Interviewer: The target is a bacterial DNA polymerase, possibly just one domain of it: MDKFIEEHREIIKRLATLRGATRVRLFGSLARDEGGPKSDIDFLVDLEEGRSALALGGLLKDLEECLGRRVDVVTPMALHPRIREDVLKQAVDL

The starting minibinder is: MIVVKEEEYKGFKILFIYDEDNGVYYYKIEKDGKIKEPPSAFSKDLDFLRKYGESVIDYIENN

Here is the predicted structure of the unmutated complex.
Amino acid sequence: MDKFIEEHREIIKRLATLRGATRVRLFGSLARDEGGPKSDIDFLVDLEEGRSALALGGLLKDLEECLGRRVDVVTPMALHPRIREDVLKQAVDL
Amino acid sequence: MIVVKEEEYKGFKILFIYDEDNGVYYYKIEKDGKIKEPPSAFSKDLDFLRKYGESVIDYIENN
């Protein structure tokens, strides 16, 4: 796992839990060990049942403020089945 | 919440929405005047969001 993400693992998970996340995964370039210090950080986030996905807007803001880097937040629903399979194969649980 | 842009894809409407409180964009997908799916991606990059919105529509179209 990317060293920057590893160093912030616990705070990332805490921020996500406060917003109703049940699982946080890293995907994209950093999950593939292809990212650099300026790469966007792509999080795949599962929410507790019944939680509005709009909570993830606040999570994105919290993460960018905490990490000082551009963040994207995606739920599994955003993934086409074929792309979902590839993303989930590469995704790394925090 | 402010709709900042609307795009059409395969007969669906993608509404790009700015969350003023958090400074972030997301989308809603609409067909025939009804919201078809809850938001599933959040970003400050509209091109990122378009990619995922189209992916959701493709999923709906194939199921």

Designer: All structures and binding effects here are computed, and would need experiments to confirm them.

Interviewer: If we change binder Val24 to Met, does it hold the target any differently?

Designer: Yes, it is predicted to lose hold. Val24 sits on strand 3 against target Gly57 and Leu60, while the mutant has no reliable bound structure. The longer methionine probably fits poorly so close to the target's helix.

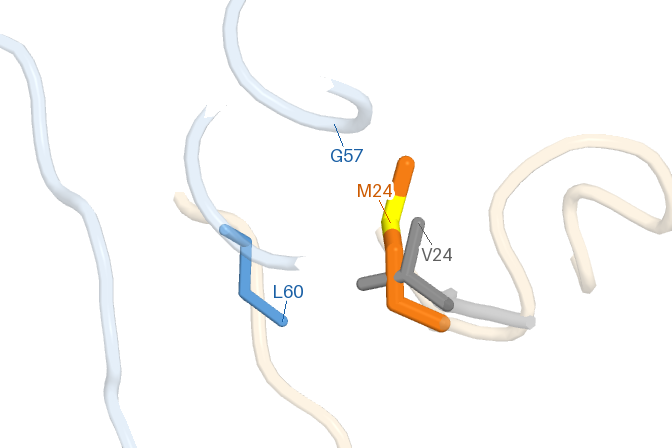
Binder Val24 to Met beside target Gly57 and Leu60, with the old side chain gray, the new one orange and target residues blue. These views use one predicted model apiece and draw its polar contacts as dashes; the text counts only contacts that most of the models share.

Interviewer: Suppose we change binder Pro39 to Tyr. What happens to binding?

Designer: Predicted binding decreases. This loop proline only grazes target Ala53 and Leu54, and tyrosine finds no lasting contact. Proline's rigidity may help shape the loop.

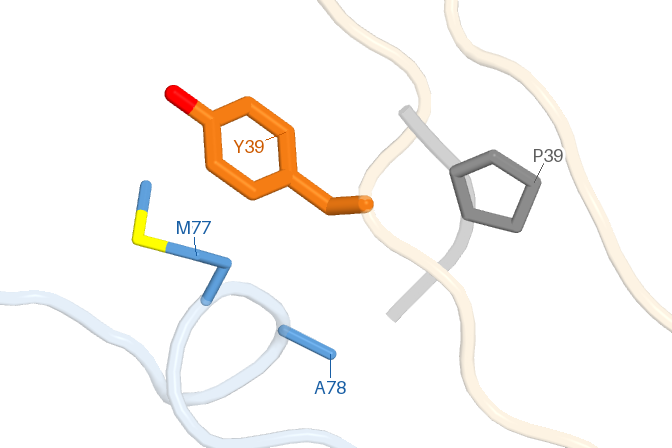
Binder Pro39 to Tyr near target Met77 and Ala78, with the old binder overlaid on the new pose.

Interviewer: Where does the mutant with binder Ala41 to Lys and Phe42 to Ser land relative to the incumbent, our best design so far?

Designer: Far below it in the predictions. On strand 5, Ala41 merely brushes target Val73 and Val74, whereas Phe42 rests against target Ala53, Leu54, Leu56 and Gly57 and shares a backbone hydrogen bond with Val73. The mutant cannot be placed confidently, and this pairing alone cannot assign blame.

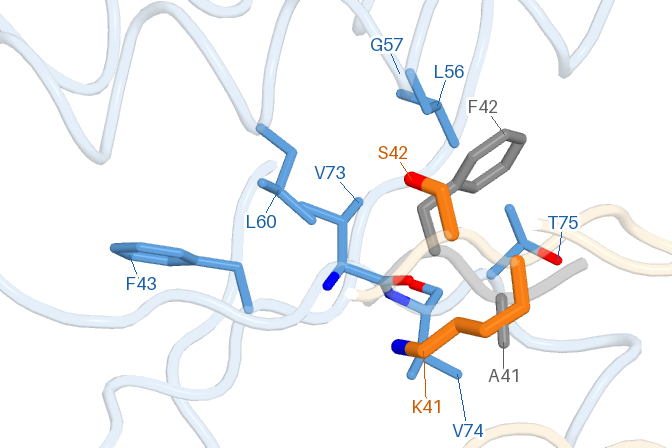
Binder Ala41 to Lys and Phe42 to Ser, overlaid on the earlier pose, near target Leu56, Gly57, Val73 and Val74.

Interviewer: Do binder Asn22 to Asp and Tyr52 to His together strengthen binding?

Designer: No, modelled binding gets weaker. The loop residue Asn22 lies against target Gly57, Gly58 and Lys61; aspartate stays there, hydrogen bonding to the Gly58 backbone. In the binder's helix, Tyr52 covers target Val74 and Ala78; histidine keeps Val74 but trades the Ala78 packing for a backbone hydrogen bond. Binder Ser40 also loses target Met77. The new bonds apparently fail to repay the lost packing.

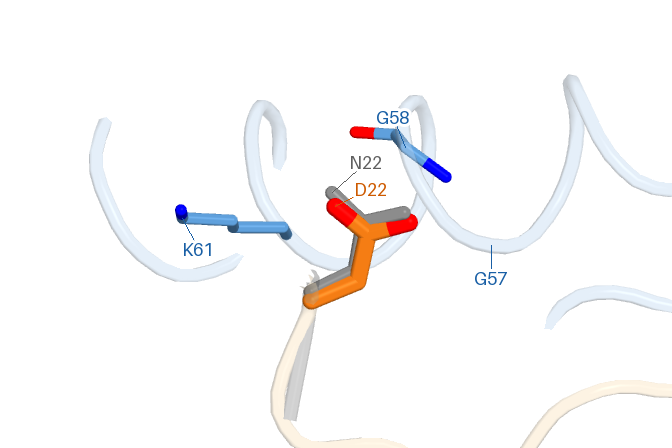
Binder Asn22 to Asp beside target Gly57, Gly58 and Lys61.

Interviewer: With binder Ser55 to Ala and Asn62 to Val, is the hold any different?

Designer: Yes, the computed hold loosens. In the binder's helix, Ser55 hydrogen bonds to the target backbone at Ala78 and His80, and Asn62 bonds to His80 too. Neither new side chain can do that: alanine just leans on His80, and valine has no stable partner. Either loss could matter.

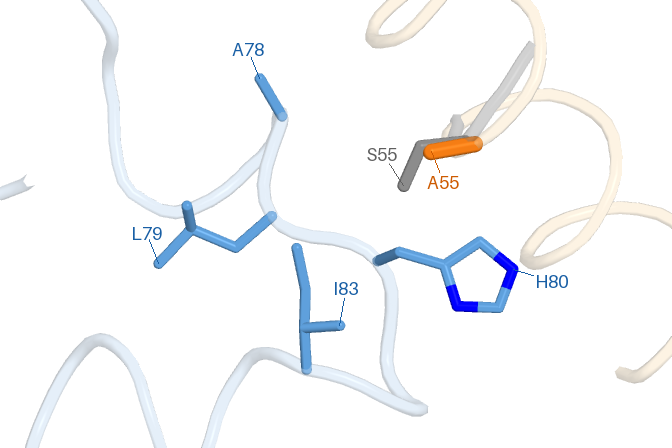
Binder Ser55 to Ala beside target Ala78, Leu79 and His80.

Interviewer: What happens with binder Phe42 to Ser alone?

Designer: Predicted binding drops sharply, and no convincing complex emerges, so this change is damaging even without Lys41. Serine could still offer its backbone to target Val73, but is presumably too small and polar to replace the ring against target Leu54 and Leu56.

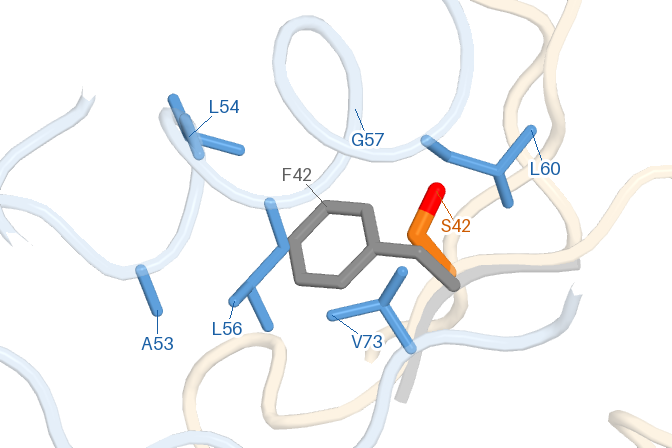
Binder Phe42 to Ser among target Ala53, Leu54, Leu56, Gly57 and Val73.

Interviewer: Where does binder Asn22 to Asp land by itself?

Designer: On par in the predictions, so the incumbent stays. Aspartate retains the contacts with target Gly57, Gly58 and Lys61 and adds a hydrogen bond to the Gly58 backbone, without evident benefit. That suggests the earlier paired loss comes from Tyr52 to His, or from the combination.

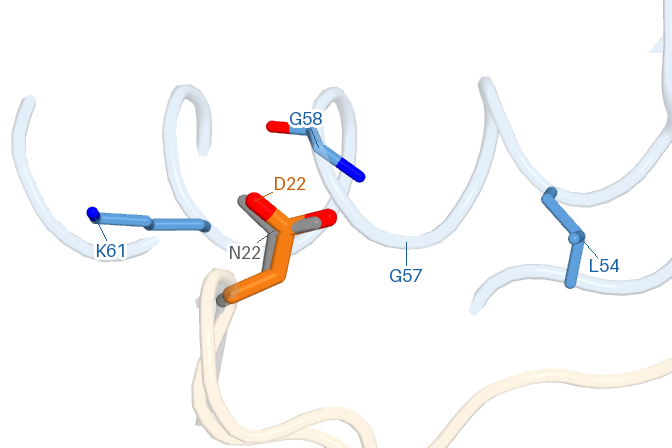
Binder Asn22 to Asp near target Leu54, Gly57, Gly58 and Lys61.

Interviewer: Does binder Tyr26 to Glu strengthen binding?

Designer: No, it is predicted to get much weaker. Tyr26, on strand 3, lies against target Leu54, and the mutant has no dependable placement. A charged carboxylate is probably a poor substitute for an aromatic ring beside that greasy leucine.

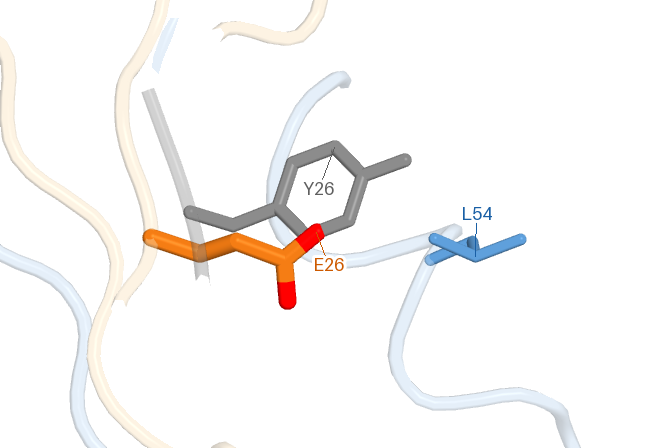
Binder Tyr26 to Glu beside target Leu54.

Interviewer: If we change binder Pro38 to Phe, does the hold differ?

Designer: Yes, it slips in the model. The loop proline touches target Met77, but phenylalanine settles on nothing. Binder Pro39 gains packing on target Leu54 while binder Tyr52 loses target Val74, suggesting that the disturbance spreads beyond the loop.

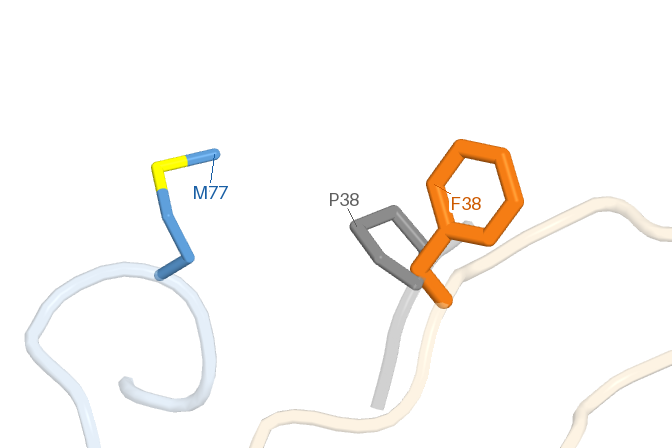
Binder Pro38 to Phe beside target Met77.

Interviewer: Say we change binder Ser40 to Met. What happens?

Designer: Computed binding decreases. At this loop position, both residues make backbone hydrogen bonds with target Thr75 and sit against target Met77 and Ala78. The contacts don't explain the loss.

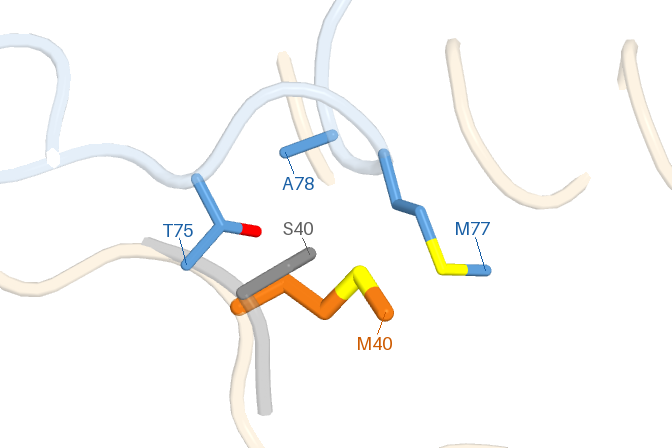
Binder Ser40 to Met beside target Thr75, Met77 and Ala78.

Interviewer: Where does binder Tyr59 to Phe land against the incumbent?

Designer: About level in predicted binding, and it isn't kept. This helix position still meets target Pro81 and adds His80, while binder Pro39 gains target Leu54. The tyrosine hydroxyl seems dispensable.

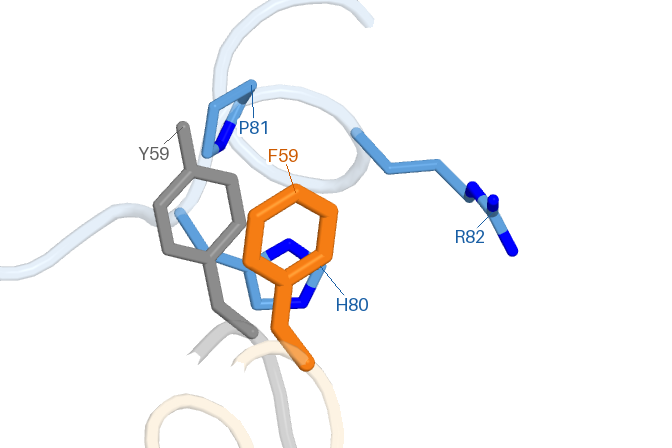
Binder Tyr59 to Phe near target His80, Pro81 and Arg82, with the old binder overlaid on the new pose.

Interviewer: Does binder Phe42 to Asp strengthen binding?

Designer: No, expected binding is far weaker. The ring's fit against the target helix at Ala53, Leu54, Leu56 and Gly57 gives way to an uncertain pose. As with serine, a small polar side chain seems unable to cover this nonpolar patch, and burying a charge may add a cost.

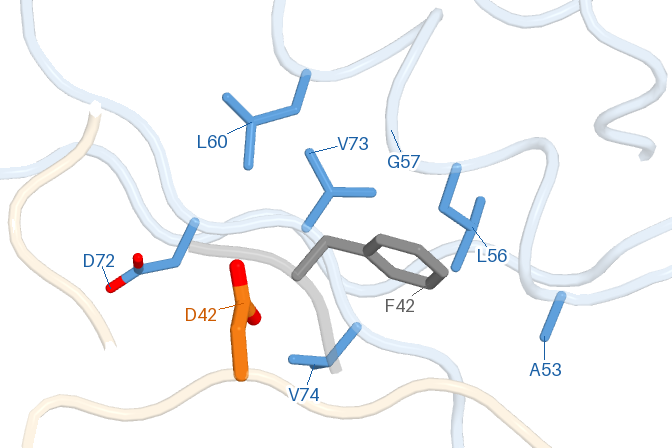
Binder Phe42 to Asp among target Ala53, Leu56, Gly57 and Val73.

Interviewer: If we change binder Val56 to Met, does it hold on any differently?

Designer: Yes, it is predicted to hold better, and becomes the incumbent. Valine, in the binder's helix, sits against target Ala78, whereas methionine only skims Met77 and Ala78. Binder Pro39 gains target Leu54, but that also occurs in mutants that don't improve, so the contacts leave this gain unexplained.

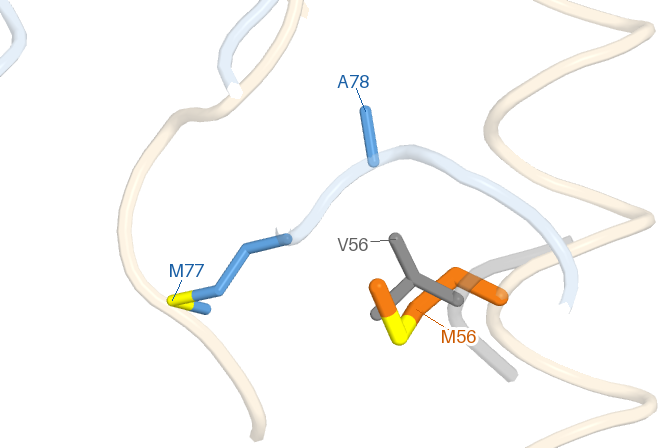
Binder Val56 to Met beside target Met77 and Ala78.

Interviewer: On that incumbent, what happens with binder Asn22 to Trp and Lys44 to Tyr?

Designer: Predicted binding falls steeply, leaving no trustworthy pose. Tyrosine cannot reproduce the salt bridge from the loop residue Lys44 to target Glu64, and tryptophan may crowd target Gly57, Gly58 and Lys61, where asparagine fits. The two effects can't be separated.

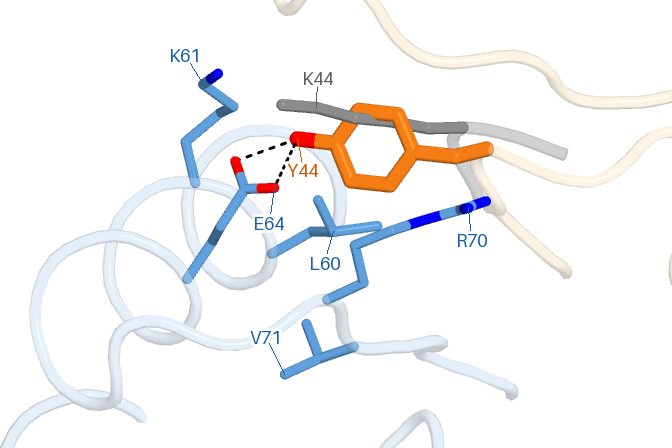
Binder Lys44 to Tyr near target Lys61, Glu64 and Arg70.

Interviewer: Where does binder Tyr52 to Phe land?

Designer: Above the incumbent in the predictions, so it is kept alongside Met56. In the incumbent, tyrosine packs only against target Ala78; phenylalanine reaches target Phe27, Val74, Ala78 and Leu79. Dropping the hydroxyl probably lets the ring settle into this hydrophobic patch, which also fits the poorer showing of the mutant carrying polar histidine here.

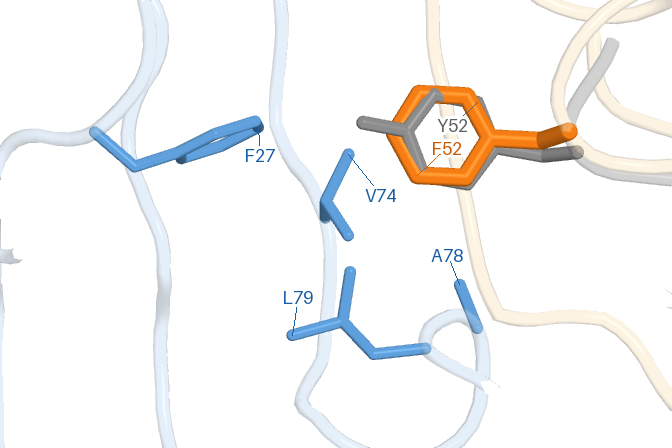
Binder Tyr52 to Phe among target Phe27, Val74, Ala78 and Leu79.

Interviewer: Do binder Val3 to Leu and Glu37 to Gln strengthen binding?

Designer: Yes, modelled binding strengthens, and both are kept. Position 3, on strand 1, has no consistent target contact either way. On strand 4, Glu37 hardly meets target Met77 and Ala78, while glutamine hydrogen bonds to the Met77 backbone. Its amide can donate a bond that a carboxylate cannot, but leucine might help the fold, so neither gets sole credit.

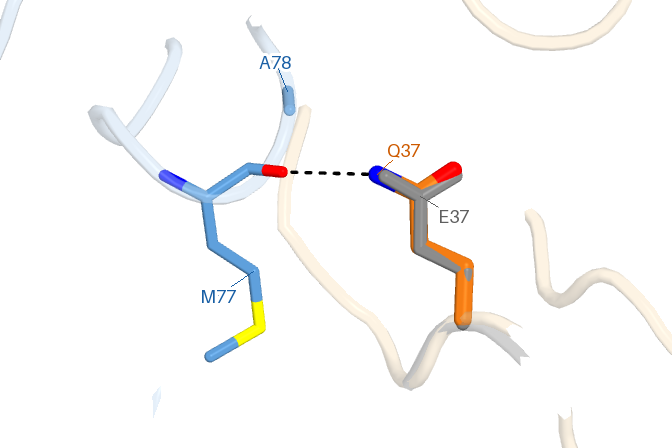
Binder Glu37 to Gln beside target Met77 and Ala78.

Interviewer: Which design comes out best overall?

Designer: The one carrying Val3 to Leu, Glu37 to Gln, Tyr52 to Phe and Val56 to Met. It is predicted to bind far better than the start, with a confidently modelled interface: MILVKEEEYKGFKILFIYDEDNGVYYYKIEKDGKIKQPPSAFSKDLDFLRKFGESMIDYIENN

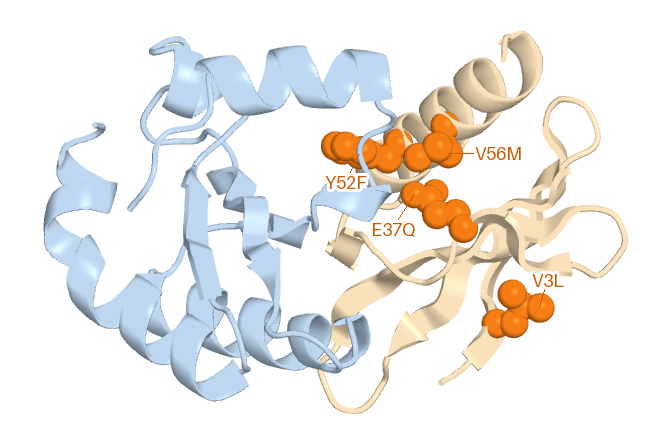
The final complex, with the target pale blue, the binder pale orange and side chains that differ from the start as orange spheres.

Interviewer: What does this target want from a binder?

Designer: The predictions favor aromatic rings on its nonpolar patches: binder Phe42 against target Ala53, Leu54 and Leu56, binder Tyr26 against target Leu54, and binder Phe52 against target Phe27, Val74, Ala78 and Leu79. Around these, they favor the binder's compact Val24 and Ser40, prolines at 38 and 39, and Met56, which rests on target His80 in the final model. Position 59 accepts tyrosine or phenylalanine.

The favored design also pairs the backbones of binder Ser40 and Phe42 with target Thr75 and Val73. Its polar links run from binder Lys44 to target Glu64, binder Ser55 to target His80, and binder Gln37 to target Met77, though none of those three binder residues is changed alone.

Above all, the predictions argue against small polar or acidic replacements for binder Phe42, and against glutamate at 26. They also discourage extra bulk at 24 and 38 to 40, large rings at 22 and 44 together, and removing the hydrogen bonding groups at both 55 and 62.